Client: How does a small binder grip a surface where charged side chains surround a few leucines and tyrosines? It has to cover the greasy parts while finding partners for the polar groups it takes away from water.

The target is an acetyltransferase: MLIHYNGNMPQLHSSVYVAEGAKIVGKVTIGQDSSVWFNAVLRGDMAPVIIGERCNIQDGVVGHVNTDQPLVLADDISVGHAAIIHGCTVGKGTLIGMGAIVLNGAELGEYALIGAGSVVTENTKIPPYTLSLGTPAKVVRELTDADLQRMSRTALSYVAKGKEYRIS

The starting design is an 83-residue minibinder: SRLKEELAKILRRIFEEQGAKISEEDLEELVEQAYRNGGKLSYRAALMLYGKEGIKIDSELFYNTHQKAAKEAQKIYKAFRRQ

Co-folded model of the target and the binder:
């Protein structure tokens, strides 16, 4: 459901799949071949939510913002089931594990992996090509080629799945 | 070396066939890595090169291109080393 708020209507590329129960509010933009899955909430009422191309916002994800702290996702990003992403900036190709929390002002580098259930605290900078785990999340190692290929396959599989659901 | 020349030839052809722009400097970097790693073409290295100049192919095309290049580089390396 796309919800108007304070003179702003979400602007989605025509290819975007939005599952039943998802709520997208206010100043939200979503690029080509991205998908928003069941019961996800993206709320751009205090600052913009900007999502690039080929991103997947999985079931039950909550995306919100703070005044002067927009939520900005580049391209090819996977946001795992029930993750919370709040007023942060995420580099292309990054995968945020299910149930992870990414707080205001965090900056996630390109092709980073945030482990399931981890908490990236406010204003934390995560370097590219790394795995971070824990509460608070800390870099534990560099990602291998196999890790990176799996992350790419995940993002691509959601592009394909979004197209399938859109037709059915 | 002759092996490096063959690696460069096949990688250049694959990138050109896919419509991907790659500088000769970046191509040489990929060749050197494949040469030093038993013909294995690093996906991380390719991602880092792909992102730097705003390379104009989509991510699916890039992923598939790298898979093809990695397979061919490995074949050439193994064939060359058995001689």
């Amino acid at each position: 459901m796309l919800i108007h708020y304070n003179g702003n209507m979400p602007q989605l590329h025509s290819s975007v799949y939005v599952a039943e129960g998802a709520k997208i509010v206010g100043k939200v933009t979503i690029g080509q071949d991205s998908s928003v899955w069941f019961n996800a909430v993206l709320r751009g009422d205090m600052a913009p939510v900007i999502i690039g191309e080929r991103c997947n916002i999985q079931d039950g994800v909550v995306g919100h913002v703070n005044t002067d702290q927009p939520l900005v996702l580049a391209d090819d990003i996977s946001v795992g089931h029930a993750a919370i992403i709040h007023g942060c900036t995420v580099g292309k190709g990054t995968l945020i594990g299910m149930g992870a929390i990414v707080l205001n002002g965090a900056e996630l580098g390109e092709y980073a992996l945030i482990g399931a259930g981890s908490v990236v605290t406010e204003n934390t900078k995560i370097p590219p090509y790394t795995l971070s785990l824990g509460t608070p999340a800390k870099v534990v190692r560099e990602l291998t080629d196999a890790d990176l290929q799996r992350m790419s396959r995940t993002a691509l599989s959601y592009v394909a799945k979004g197209k399938e659901y859109r037709i059915s | 070396s002759r092996l490096k020349e063959e690696l460069a030839k096949i990688l250049r052809r694959i990138f050109e066939e896919q419509g991907a722009k790659i500088s000769e400097e970046d191509l040489e970097e990929l060749v050197e890595q494949a040469y030093r790693n038993g013909g294995k073409l690093s996906y991380r290295a390719a991602l880092m090169l792909y992102g730097k100049e705003g390379i104009k192919i989509d991510s699916e095309l890039f992923y598939n291109t790298h898979q093809k290049a990695a397979k061919e580089a490995q074949k050439i390396y193994k064939a060359f080393r058995r001689q």

Consultant: Every structure and every effect on binding here is a computer prediction, with nothing measured. The binder starts with Y43, R44, L47 and M48 of helix 3 against the target, along with S59, E60 and Y63 of helix 4. Each step is compared with the parent sequence, meaning the best design up to that point.

Client: What does G51→S/F80→M do?

Consultant: The pair is predicted to boost binding, and both enter the parent sequence. In helix 3, G51 only grazes target K92, whereas serine brings a hydroxyl that hydrogen-bonds to target E110. Position 80, in helix 4, has no lasting target contact with either side chain. The new bond is a plausible contributor, but the substitutions come together, so neither can claim the gain.

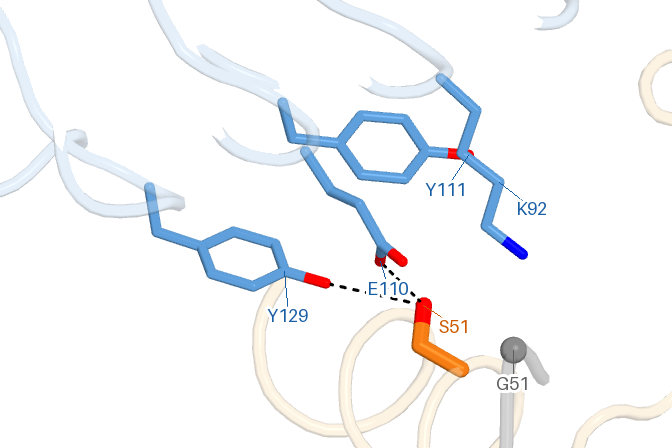
G51→S near target K92, E110, Y111 and Y129, with the old side chain gray, the new one orange and target residues blue. Only one of the repeated predictions is pictured each time, with dashes for its possible hydrogen bonds; the description keeps to bonds found in a majority of the models.

Client: And S42→Q, in the loop before helix 3?

Consultant: That is predicted to diminish binding, so serine stays. S42 hydrogen-bonds to target D145, which glutamine merely brushes. The longer side chain probably carries its polar end beyond the spot where the bond can form.

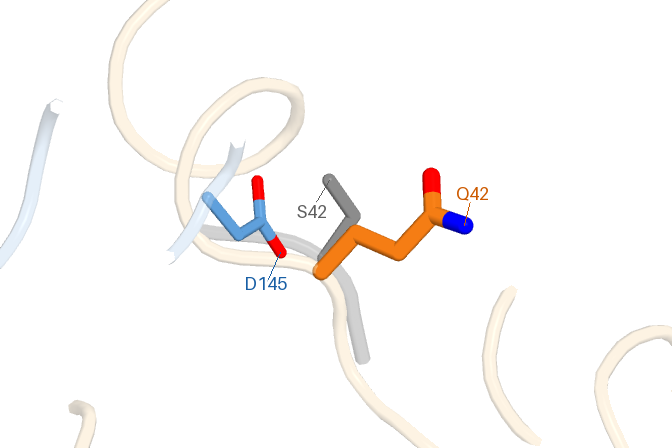
S42→Q beside target D145.

Client: How about Y63→Q in helix 4?

Consultant: Predicted binding diminishes sharply, and the substitution is dropped. Y63 lies against target Q149, S152, R153 and L156 and hydrogen-bonds to R153. With glutamine, the binder has no reliable placement, so there are no new contacts to read. A flexible, polar amide may be a poor cover for this helical surface.

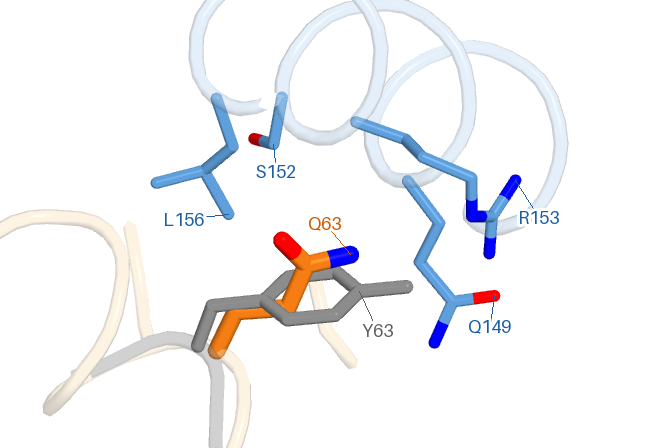
Y63→Q with target Q149, S152, R153 and L156.

Client: What happens with S59→W, in the same helix?

Consultant: It is predicted to diminish binding greatly, leaving the parent sequence as it is. The small serine hydrogen-bonds to target R54 and D76, while the tryptophan variant cannot be positioned with confidence. I infer that a bulky ring is ill suited to this charged patch.

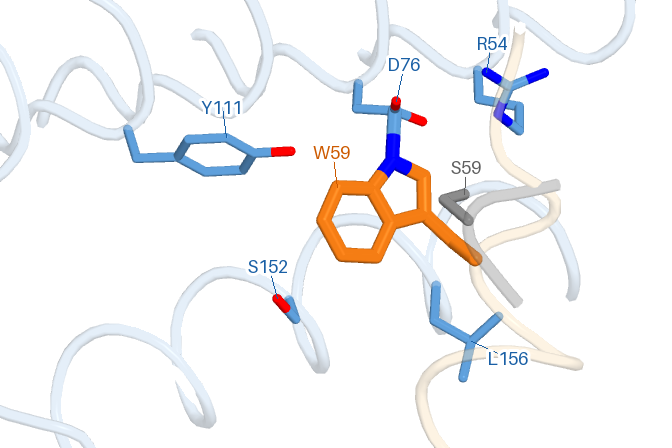
S59→W with target R54, D76, Y111, S152 and L156.

Client: What about Y43→T in helix 3?

Consultant: Expect strongly diminished binding, so tyrosine is kept. Y43 rests on target D145, L148, Q149 and S152, with a hydrogen bond to S152 and another from its backbone to D145. How the threonine variant sits is uncertain. Its short, branched side chain probably cannot span the same surface.

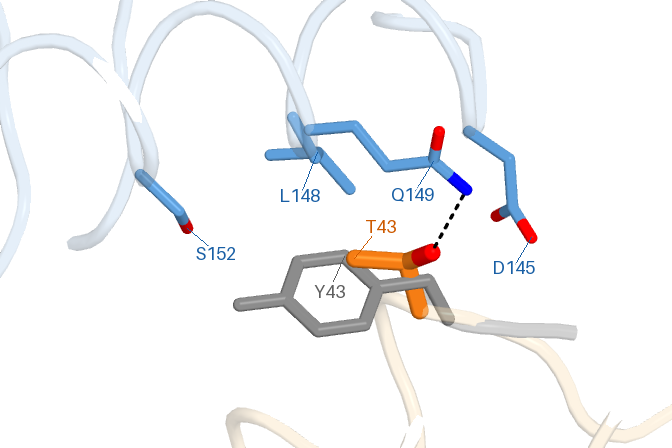
Y43→T with target D145, L148, Q149 and S152.

Client: And changing both its neighbors, S42→N/R44→E?

Consultant: Together they are predicted to diminish binding severely, and neither is retained. In the parent sequence, S42 bonds to target D145. R44 forms a salt bridge with target E142, leans on Y129 and L148, and bonds to D145 through its backbone. The variant has no trustworthy bound arrangement. Putting a negative charge near E142 and D145 could cause repulsion, although the asparagine may share the blame.

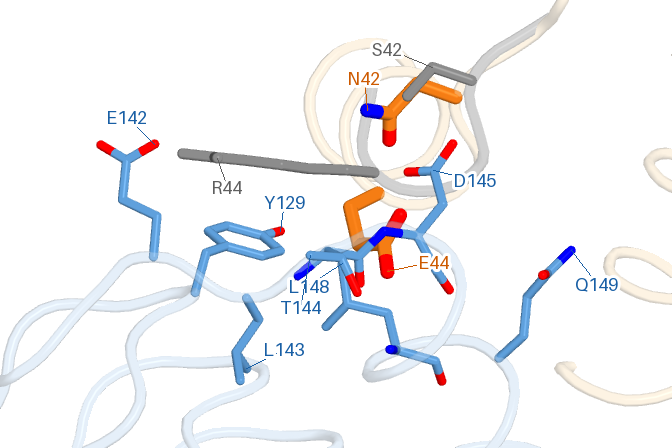
S42→N/R44→E laid onto the earlier design's pose, with target residues including Y129, E142, D145 and L148.

Client: What comes of the loop substitution L41→P?

Consultant: This step is predicted to boost binding and is carried forward. Leucine has no stable target contact, proline only skims target D145, and binder Y43 stops packing against target S152. Those contacts don't explain a gain. Proline restricts the backbone, so it may steady the loop leading into helix 3.

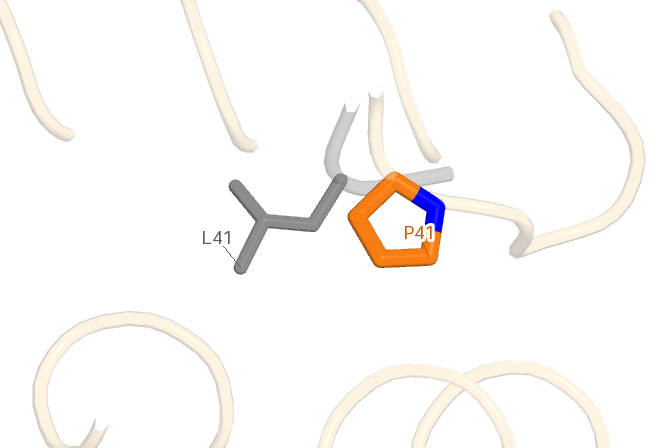
L41→P, with no target residue near enough to draw.

Client: How does Y43→E fare?

Consultant: Binding is predicted to diminish steeply, so Y43 remains. Its ring covers target D145, L148 and Q149, and it still bonds to S152. Glutamate leaves the binder without a dependable position. It removes the ring and would bring an acid close to target D145, and either could be costly.

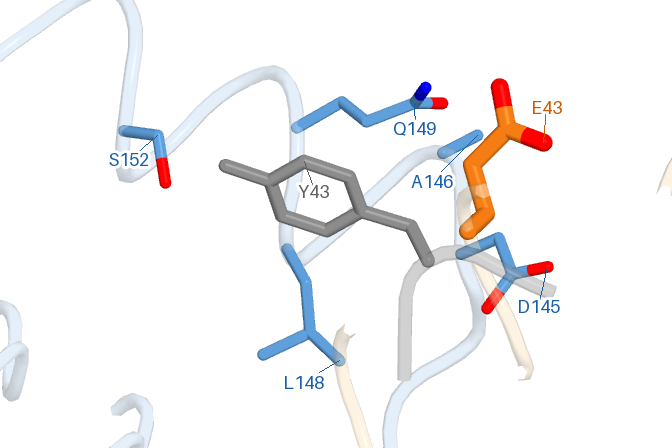
Y43→E laid onto the earlier design's pose, with target D145, A146, L148, Q149 and S152.

Client: What does Y63→F do?

Consultant: It greatly diminishes predicted binding and is set aside. Phenylalanine still lies against target Q149, S152, R153 and L156, but it has no hydroxyl, and the hydrogen bond to R153 disappears. Binder R44 also loses its packing against target E142. With changes in both places, this step doesn't establish that the hydrogen bond is essential.

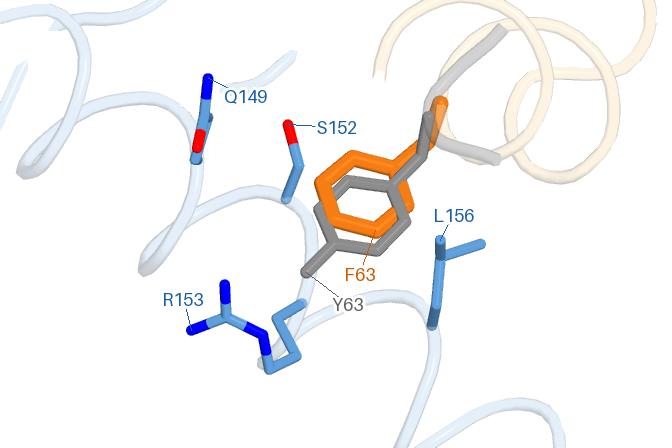
Y63→F with target Q149, S152, R153 and L156.

Client: And Y50→L in helix 3?

Consultant: A boost in binding is predicted, and leucine joins the parent sequence. Neither side chain keeps in touch with the target. Elsewhere, binder R44 loses its packing on target Y129, binder L47 its packing on target L148, and binder S51 its bond to target E110. The contacts leave this gain unexplained.

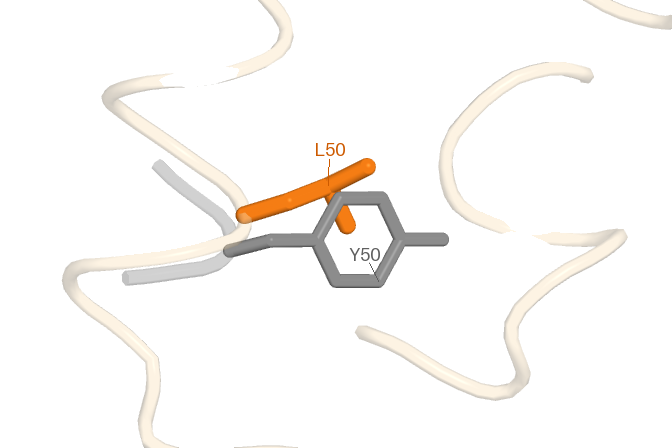
Y50→L, with no target residue close enough to show.

Client: What about E53→K, also in the binder's helix 3?

Consultant: It is predicted to boost binding, so it is adopted. Position 53 has no persistent target contact before or after, but binder S51 now hydrogen-bonds to target K92 and regains E110. Reversing the charge may act indirectly, perhaps by making this end of the helix more compatible with the target's acidic residues.

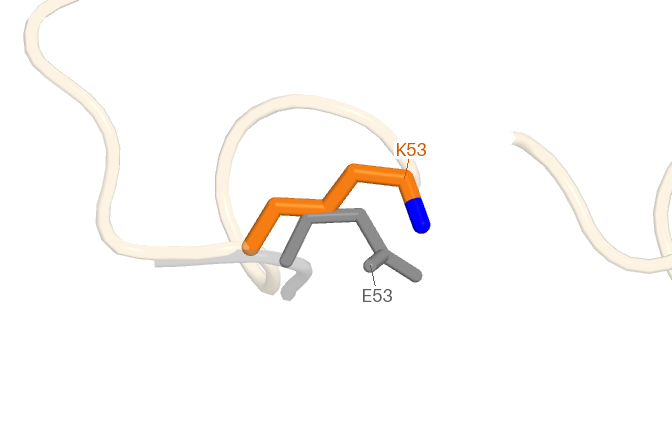
Binder E53→K, with no target residue within drawing range.

Client: How does K56→A/S59→D turn out?

Consultant: The predictions show heavily diminished binding, and both are discarded. Alanine removes the salt bridge from the binder's loop residue K56 to target E53. At position 59, serine's bonds to target R54 and D76 give way to a salt bridge with K92 and a hydrogen bond to Y111, but the aspartate also presses against the like-charged D76.

Binder S51 trades target K92 and E110 for Y129, and the backbone of binder I57 bonds to target K92. The lost bridge and the repulsion may outweigh these new bonds, though the substitutions' effects can't be separated.

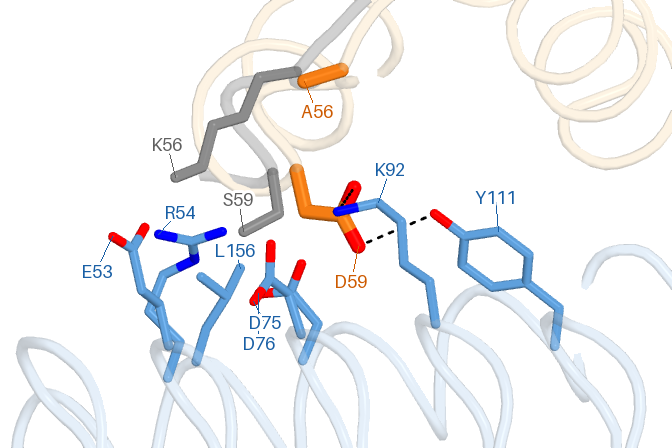
K56→A/S59→D with target residues including E53, R54, D76, K92 and Y111.

Client: What is the effect of L47→V in helix 3?

Consultant: Valine is predicted to diminish binding, so leucine stays. Both sit against target Y111 and Y129, so the partners alone don't account for the difference. Valine is shorter and may fit those rings less snugly, and its branching next to the backbone generally suits helices less well.

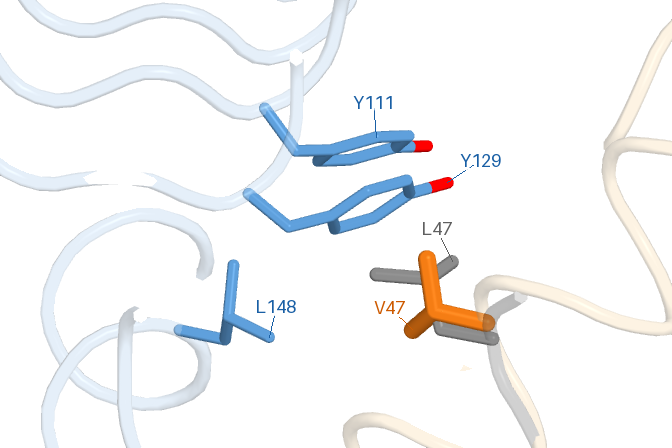
L47→V with target Y111, Y129 and L148.

Client: And M80→L in helix 4?

Consultant: Predicted binding is essentially unchanged, and the parent sequence keeps methionine. Neither residue makes a sustained target contact, which fits a position that accepts either hydrophobic side chain.

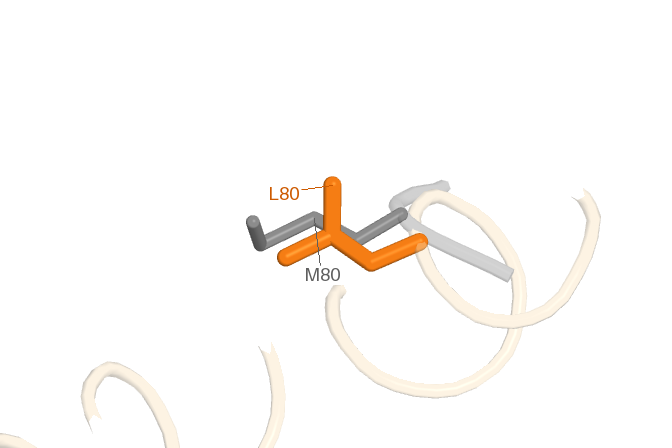
M80→L, with no target residue near enough to appear.

Client: What happens with Y63→L?

Consultant: Binding is predicted to stay about level, and tyrosine is retained. Leucine touches target Q149 and S152 but gives up R153 and L156. Binder Y43 loses its bond to target S152, binder S59 loses its bond to target D76, and binder K56 comes near the like-charged target R54.

Leucine therefore manages without a ring or the R153 bond, so the missing bond alone can't explain phenylalanine's result. The contacts don't reveal why leucine is tolerated.

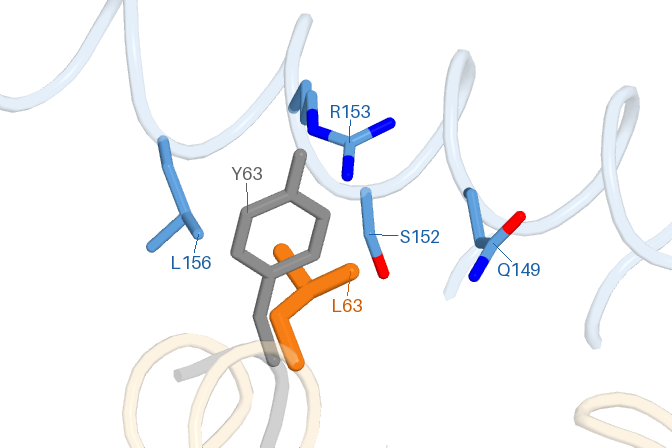
Y63→L with target Q149, S152, R153 and L156.

Client: How about Y43→H?

Consultant: Histidine is predicted to diminish binding sharply and is not taken up. It preserves the backbone bond to target D145 and packing on D145 and Q149, but loses L148 and the bond to S152. Binder S51 also loses its bond to target K92. Taken with threonine and glutamate, this suggests that the position needs tyrosine's combination of reach, hydrophobic surface and hydroxyl.

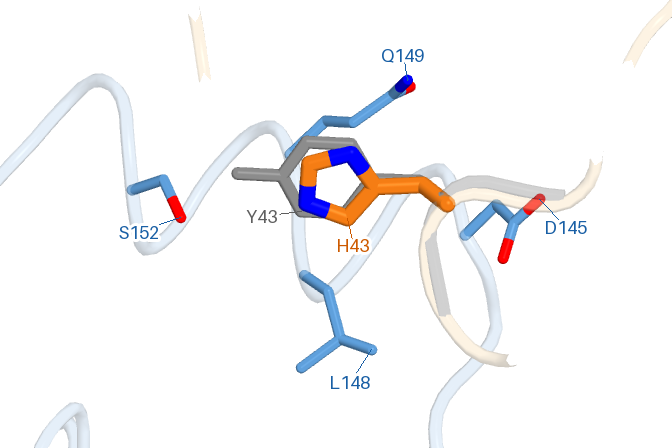
Y43→H with target D145, L148, Q149 and S152.

Client: Which design comes out best overall?

Consultant: The one carrying L41→P/Y50→L/G51→S/E53→K/F80→M. It is predicted to bind far better than the starting design, with a confidently modelled interface.

Its sequence is: SRLKEELAKILRRIFEEQGAKISEEDLEELVEQAYRNGGKPSYRAALMLLSKKGIKIDSELFYNTHQKAAKEAQKIYKAMRRQ

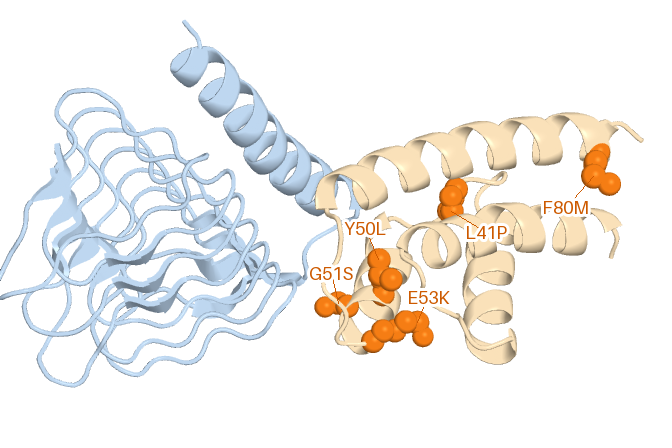
The whole final complex, with the target pale blue, the binder pale orange and side chains that differ from the start as orange spheres.

Client: So what does this target want from a binder?

Consultant: The predictions favor a small hydrogen-bonding S42 beside target D145, a tyrosine at 43 reaching target L148 and S152, and a positive R44 facing target E142. Hydrophobic L47 and M48 cover target Y129, with L47 also on Y111. Among the polar contacts, they favor S51 for target K92 and E110, K56 for target E53, and S59 for target R54 and D76, although R44, S51 and K56 are only tested in paired substitutions. Binder E60 and Y63 rest on target L156, and leucine is a tolerated alternative at 63.

They also favor the binder's P41, L50 and K53, which have little or no contact with the target. They disfavor glutamine at 42, smaller or acidic replacements at 43, valine at 47, tryptophan at 59, and glutamine or phenylalanine at 63. Acids at 44 or 59, next to the target's own acids, are probably best avoided too.